Side-chain replacements in a nanobody modelled against a Nitrospirota protein

Target, the putative D-alanine-poly(phosphoribitol) ligase subunit 2 from Nitrospirota (possibly a single domain of it): MRTAQETALAKHITEWVKRGRSTNGVDVPDFSEDTDLIAAGILDSRGFIEMMLEVEQQTGNRIDLNDIDPSEFTTIKGLCRCAMSQASPC

Starting nanobody (VHH): QVQLQESGGGLVQAGGSLRLSCAASGSISDLNTIGWYRQAPGKQRELVAVIDDGGPYYADSVKGRFTISRDNAKNTVYLQMDSLRPEDTAVYYCNAIIQTRTLHFYWGQGTQVTVSS

Co-folded model of the target and the binder:
């Protein structure tokens, strides 16, 4: 079940992504924390790394995704859950 | 599965230079994004420099001092670090991403860079 901290983080990151895309003058498809940002073409690999680093800054946690199924973290919701987990794996 | 091995870290005086290397077990020409991140003691990991098909991108704190490059024949990415400052002291990590239908992340174990005044 989601914590208030996880929900607030996901909201912050959603707004952060939308702000970055709007600054580039690109028409951004409507998306939510459940949208697969890679599959929908909203972020590329570099954009995803930048998002992950923002999540690390907000949480103070290192995110290690080496052994995690990528489909579990290419949504904002999934990435934020991974960042808040003490067990590391999502 | 890609494995990354960093080398080239060490102790250097301020104003000096180091070159970091990241050797990959697979072909780096198949990687969408590869680059360098660093984590200083008590601080969050931050982007230093990355390179993809569009060329290099640098953090503002290192622009003009650091240069990222890759050598596909040697399966290696380099970070040339010039005009080093004590605030560049950190563990430097290599990271690679392969984008297929989703993303695959690979991190190295890190190499220590220490810049003394």
């Amino acid at each position: 079940m989601r914590t208030a901290q996880e929900t607030a983080l996901a909201k912050h990151i959603t707004e952060w992504v939308k702000r970055g895309r709007s600054t580039n003058g690109v028409d951004v498809p409507d998306f939510s924390e459940d949208t697969d940002l890679i599959a929908a073409g909203i972020l590329d690999s570099r954009g995803f790394i930048e998002m992950m680093l923002e999540v690390e800054q907000q949480t103070g946690n290192r995110i290690d995704l080496n052994d995690i199924d990528p489909s579990e973290f290419t949504t904002i919701k999934g990435l934020c859950r991974c960042a808040m987990s003490q067990a590391s794996p999502c | 599965q890609v494995q990354l091995q960093e080398s080239g870290g060490g102790l250097v005086q301020a104003g000096g230079s180091l070159r970091l290397s990241c050797a990959a077990s697979g072909s780096i020409s198949d990687l969408n994004t590869i680059g360098w991140y660093r984590q200083a003691p008590g601080k969050q990991r931050e982007l230093v420099a990355v390179i993809d098909d569009g060329g290099p991108y640098y953090a503002d704190s290192v622009k003009g001092r650091f240069t990222i490059s890759r050598d596909n024949a040697k399966n290696t990415v380099y970070l040339q670090m010039d005009s080093l400052r004590p605030e560049d002291t950190a563990v430097y990590y290599c990271n690679a991403i392969i984008q297929t239908r989703t993303l695959h992340f690979y991190w190295g174990q890190g190499t220590q860079v220490t810049v003394s005044s």

The site on the target was largely helical, with hydrophobic residues (Ile38, Phe48, Ile49, Leu53, Leu65) among polar and charged ones (Asp44, Ser45, Arg46, Arg62). Numbering is sequential along each chain and follows no antibody scheme. All structures and binding effects described here were computed, and none was measured in a laboratory.

The first design changed binder Tyr57 to Trp, in the CDR2 loop. The tyrosine had no assignable contacts, since the starting nanobody could not be placed reliably on the target. Computed binding went up, and this became the running best. Trp57 only grazed target Arg46, too little contact to explain the gain.

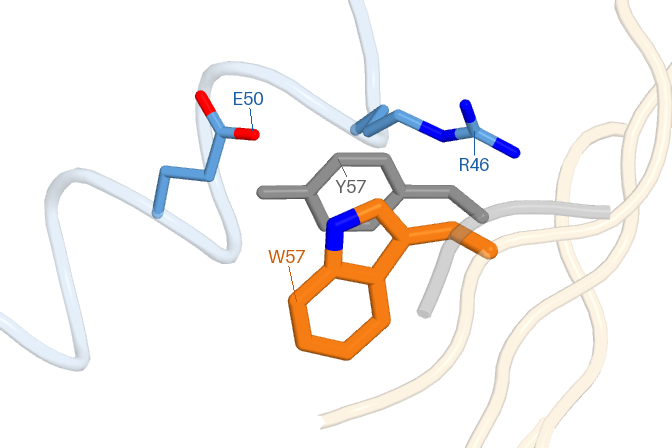
Tyr57 to Trp near target Arg46 and Glu50, with the old side chain gray, the new one orange and target residues blue. Here and below, any dashes link polar atoms that lie close in one sampled model; the text goes by what most predictions agree on, which may be fewer bonds.

Binder Ile97, in CDR3, rested against target Ser45 and Ile49 and was changed to Asn. The design was predicted to bind worse and was dropped. It had no dependable binding position, perhaps because a polar amide was a poor partner for Ile49.

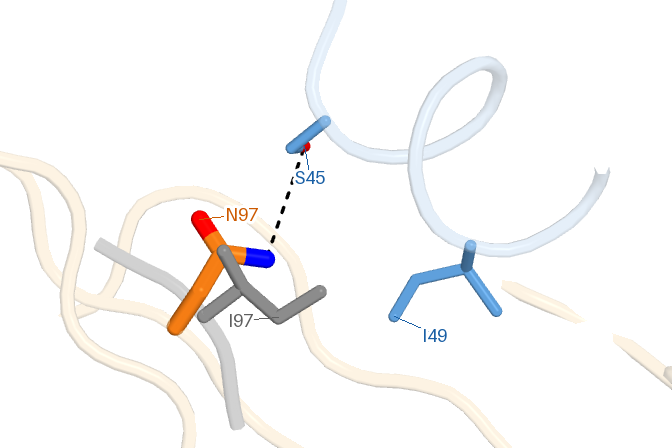
Ile97 to Asn beside target Ser45 and Ile49.

Binder Leu31 to Phe altered a CDR1 residue with no consistent target contact. Computed binding was essentially unchanged, and Leu31 stayed. The phenylalanine did not engage the target either, although a hydrogen bond from binder Thr33 to target Ser45 disappeared.

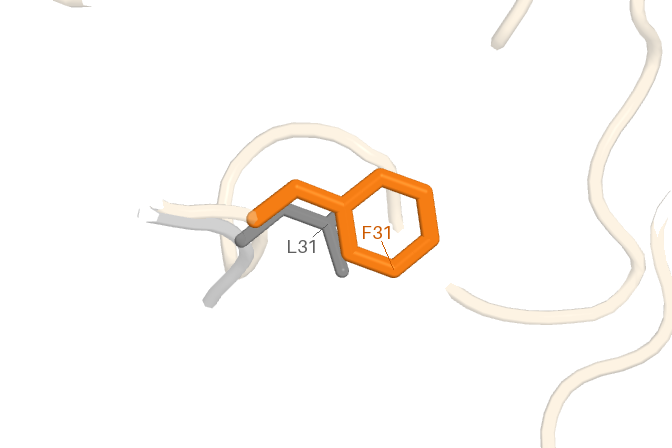
Leu31 to Phe, with no target residue near enough to draw.

Binder Gly55 to Leu was combined with Phe105 to Leu. The glycine backbone had hydrogen-bonded to target Arg46, and the phenylalanine had lain against target Phe48 and Leu65. The pair was inferior by the score, and the complex became uncertain. Crowding near Arg46 or loss of aromatic packing could have been responsible.

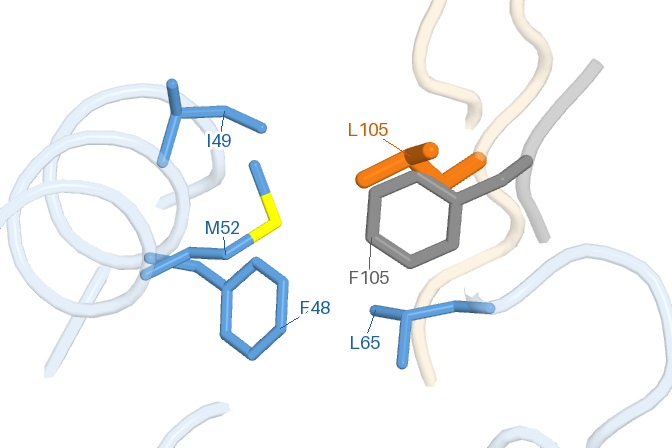
Phe105 to Leu among target Phe48, Ile49, Met52 and Leu65.

The next design changed binder Thr33 to Leu and Gly54 to Arg. Thr33 had hydrogen-bonded to target Ser45, whereas Gly54 had no regular partner. The replacements were expected to enhance affinity, and both joined Trp57 in the running best. Leu33 packed against target Ser45, Arg46 and Ile49. Arg54 formed a salt bridge with target Asp44 and lay against Arg46 despite their like charges, and binder Asp52 also met Arg46. Both the nonpolar packing and the charge pair may have helped.

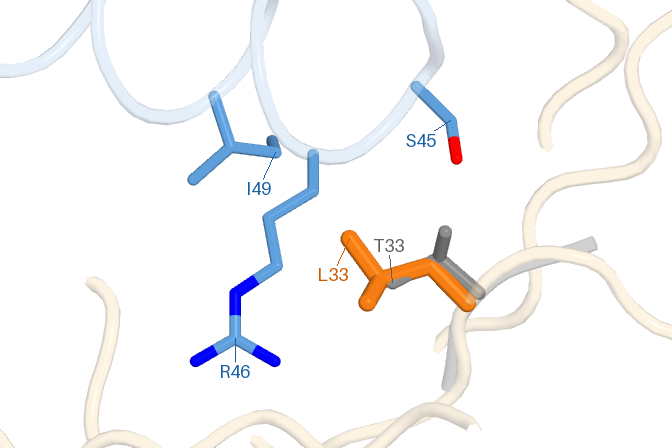
Thr33 to Leu beside target Ser45, Arg46 and Ile49.

Binder Ile97, now in contact with target Ile49, was changed to Tyr. Computed binding fell steeply, and the nanobody could no longer be placed with confidence. Together with the asparagine result, this suggested a need for a side chain both nonpolar and compact.

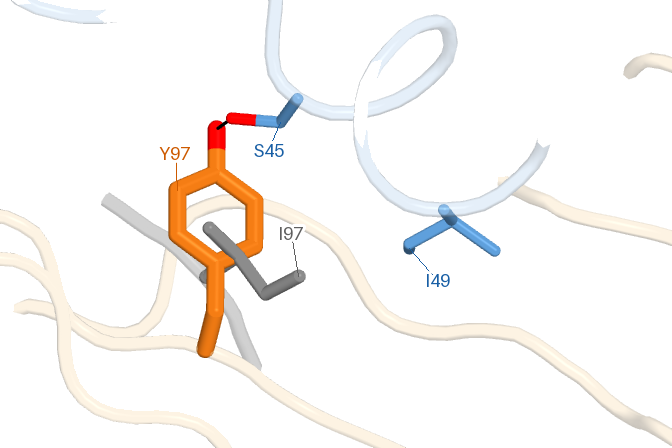
Ile97 to Tyr beside target Ser45 and Ile49.

Binder Arg54 to Gly removed the side chain that paired with target Asp44 and leaned on Arg46. This design was predicted to bind worse than the running best. The glycine merely brushed Arg46. Because Leu33 remained, the comparison isolated a contribution from the arginine, probably through its salt bridge.

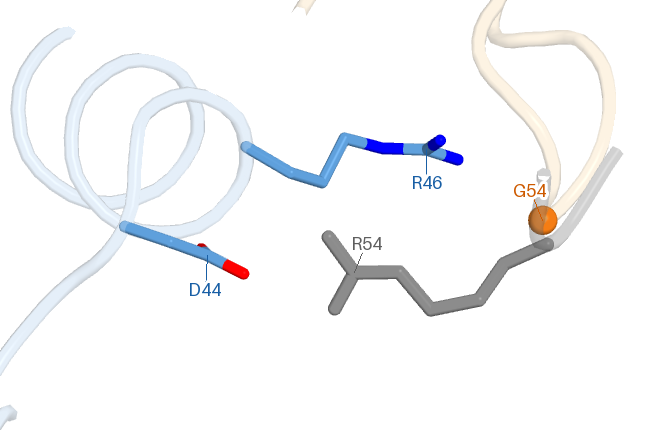
Arg54 to Gly near target Asp44 and Arg46.

Binder Trp57 to Thr came with Gln99 to Ser. Trp57 by now lay on target Leu53, while Gln99 contacted target Ile38 and Asp44 and hydrogen-bonded to the Ser45 backbone. The pair was expected to reduce affinity. Thr57 hydrogen-bonded to target Arg46, Ser99 scarcely reached Ser45, and several surrounding contacts were exchanged for others. The shorter polar side chains probably covered Leu53 and Ile38 less well, though their effects could not be separated.

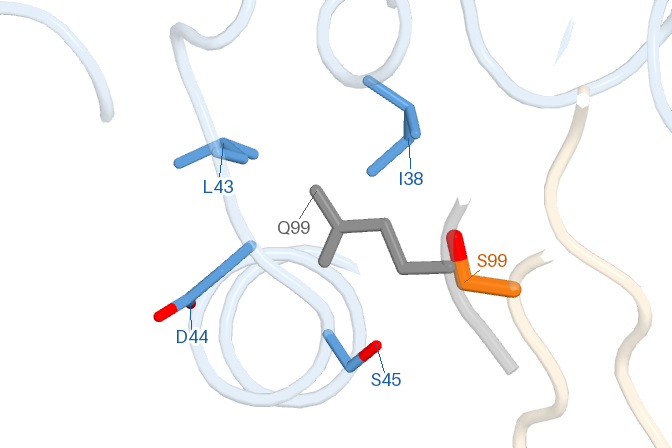
Gln99 to Ser near target Ile38, Leu43, Asp44 and Ser45.

Binder Arg54 to Gly was then paired with Thr100 to Gly. The arginine had bridged to target Asp44, and the threonine had lightly touched target Ile38. Computed binding went down. Gly54 only skimmed target Arg46, and Gly100 had no lasting contact. New packing by binder Arg45 and Phe105 apparently did not compensate.

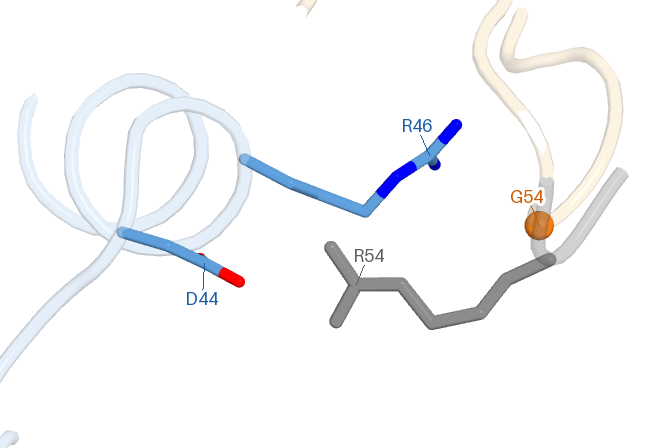
Arg54 to Gly, drawn with target Asp44 and Arg46.

Another design changed binder Ile34 to Val and Thr102 to Lys. Ile34 had no persistent target contact, and Thr102 had grazed target Ile38 and Thr74. It was superior by the score, so both replacements entered the running best. Val34 likewise lacked a partner, and Lys102 just reached target Ile38 and Ser71. Elsewhere, binder Arg45 met target Asn66 and binder Phe105 met target Pro70, but these contacts had also appeared in the preceding design, leaving the gain without a clear explanation.

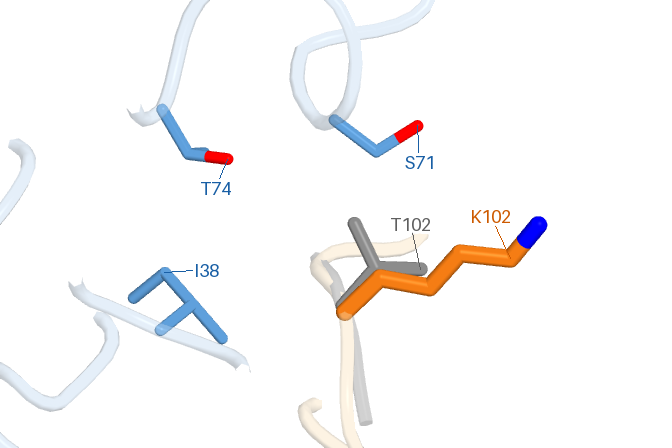
Thr102 to Lys near target Ile38, Ser71 and Thr74.

Binder Leu33 to Tyr was made with Pro56 to Lys. Leu33 had packed against target Ser45 and Arg46, and Pro56 had brushed Arg46. The design was predicted to bind far worse. Tyr33 lay on target Arg46 and Ile49, and Lys56 found no steady partner. Target Arg62 lost its salt bridge with binder Glu46 and now had the like-charged binder Arg45 nearby. The larger ring or the added positive charge may have disturbed how the framework sat.

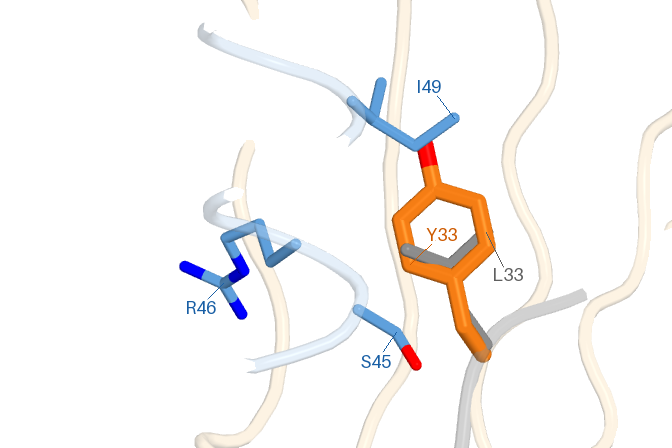
Leu33 to Tyr beside target Ser45, Arg46 and Ile49.

Binder Gly55 to Asp and Thr100 to Pro followed. Gly55 had made its backbone hydrogen bond to target Arg46, and Thr100 had marginal contact with target Ile38. Computed binding dropped sharply. Despite its complementary charge, Asp55 hardly touched Arg46. Pro100 did not engage, and binder Gln99 lost its bond to the target Ser45 backbone. Removing a glycine or adding a proline restricts the backbone, so either loop may have been distorted.

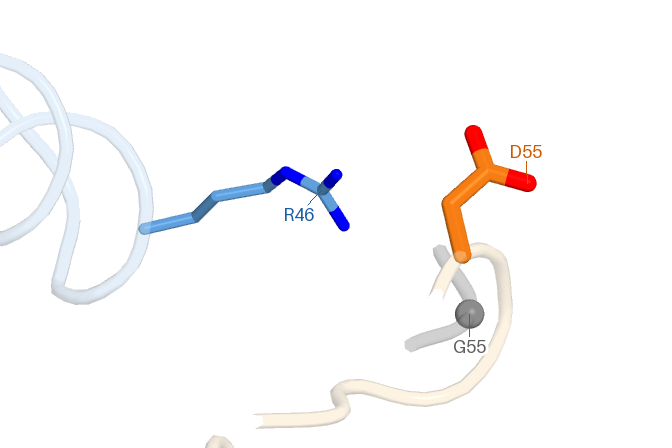
Gly55 to Asp near target Arg46.

Binder Arg54 to Gly and Trp57 to Tyr restored two starting residues. Arg54 had contacted target Asp44 and Arg46, and Trp57 had covered target Leu53. The design was far inferior by the score. The nanobody shifted, with Gly54 out of steady contact, Tyr57 against target Arg46, and binder Gln44 and Glu46 parted from target Arg62. Losing the hold on Asp44, Leu53 or both plausibly allowed the movement.

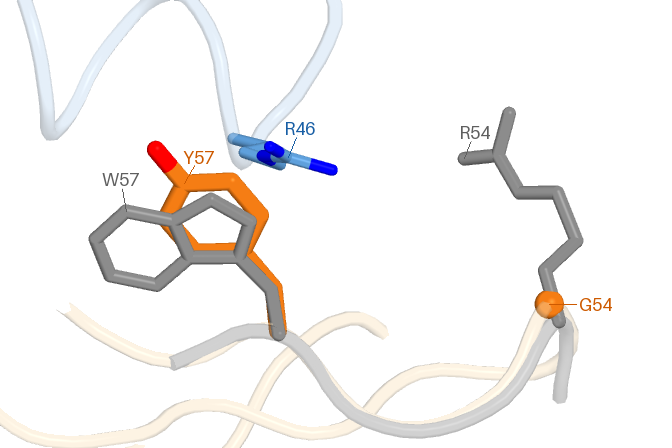
Arg54 to Gly and Trp57 to Tyr near target Arg46, with the old binder laid onto the new pose.

Binder Arg54, the partner of target Asp44, was again changed to Gly alone, this time with Val34 and Lys102 present. The replacement was expected to reduce affinity greatly. Gly54 made no consistent contact and the nanobody again moved, suggesting that the arginine helped fix its orientation.

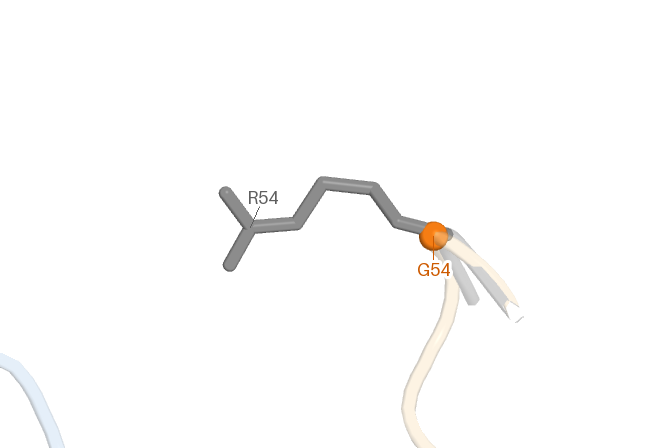
Arg54 to Gly, with the old binder laid onto the new pose and no target residue near enough to draw.

Binder Ile97 to Asn was combined with Leu103 to Ile. Ile97 had touched target Ser45 and Ile49, and Leu103 had nestled among target Ile38, Ser45, Phe48 and Thr74. Computed binding went far down. Asn97 hydrogen-bonded to Ser45, Ile103 kept only Ile38 and Phe48, and binder Arg101 lost its backbone bond to target Ala39. New hydrogen bonding seemed a poor substitute for the lost packing.

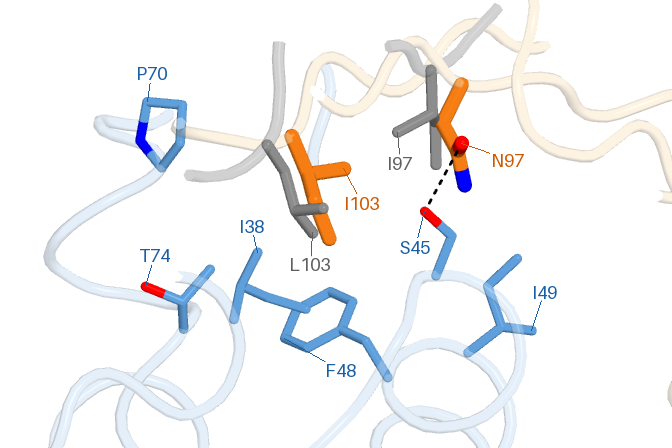
Leu103 to Ile and Ile97 to Asn among target Ile38, Ser45, Phe48, Ile49, Pro70 and Thr74.

Binder Trp57 to Leu was made with Arg101 to Asp. Trp57 had rested on target Leu53, and Arg101 had shared a backbone-to-backbone hydrogen bond with target Ala39. The design was predicted to bind better and became the running best. Leu57 still packed against Leu53, while Asp101 only grazed target Ile38 and Ala39. Backbone hydrogen bonds appeared from binder Arg45 to target Asp64 and from binder Pro56 to target Arg46. The smaller leucine may have allowed closer seating, but neither replacement was tested alone.

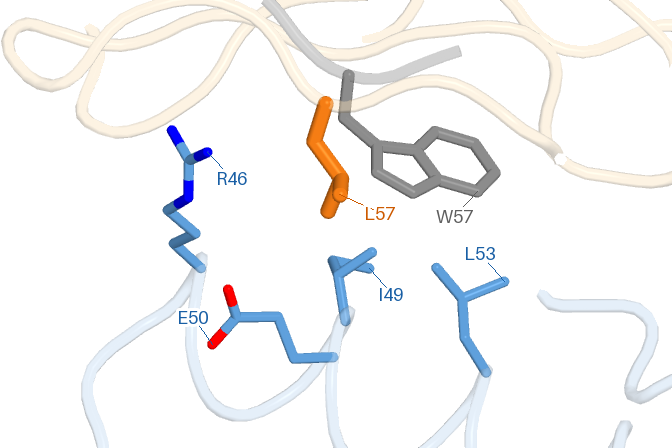
Trp57 to Leu near target Arg46, Ile49, Glu50 and Leu53.

That design was the best overall, differing from the start by Leu33, Val34, Arg54, Leu57, Asp101 and Lys102. It was predicted to bind far better than the starting nanobody, with moderate confidence in the modelled interface.

Its sequence: QVQLQESGGGLVQAGGSLRLSCAASGSISDLNLVGWYRQAPGKQRELVAVIDDRGPLYADSVKGRFTISRDNAKNTVYLQMDSLRPEDTAVYYCNAIIQTDKLHFYWGQGTQVTVSS

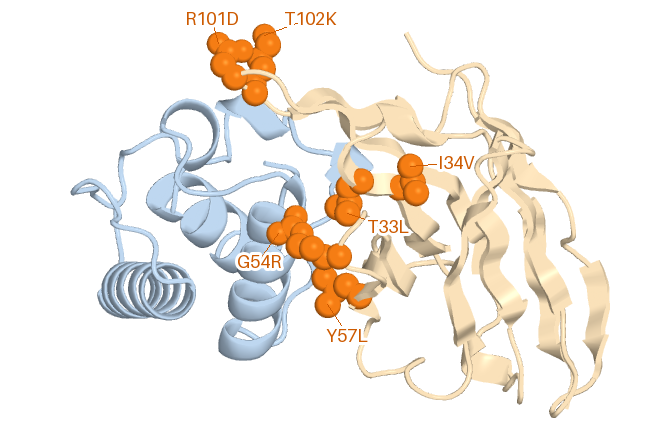
The final complex, with the target pale blue, the binder pale orange and side chains that differ from the start as orange spheres.

Overall, the predictions favored a binder that covered the target's helices with nonpolar side chains. Binder Leu33 and Ile97 met target Ile49, binder Leu47 and Leu57 met target Leu53, binder Leu103 met target Ile38 and Phe48, and binder Tyr37, Phe105 and Trp107 met target Leu65. Around these, they favored binder Arg54 opposite target Asp44, the best-supported replacement, and retained binder Gln99 at the target Ser45 backbone and acidic binder Asp52 and Glu46 facing target Arg46 and Arg62, respectively. Binder Gly55 and Pro56 offered backbone hydrogen bonds to target Arg46. The predictions disfavored glycine at binder position 54 and a polar or bulky aromatic residue at 97. Less certainly, because the evidence came from paired replacements, they also disfavored adding a side chain at 55, placing tyrosine at 33, shortening Gln99, or giving up packing at 103 and 105.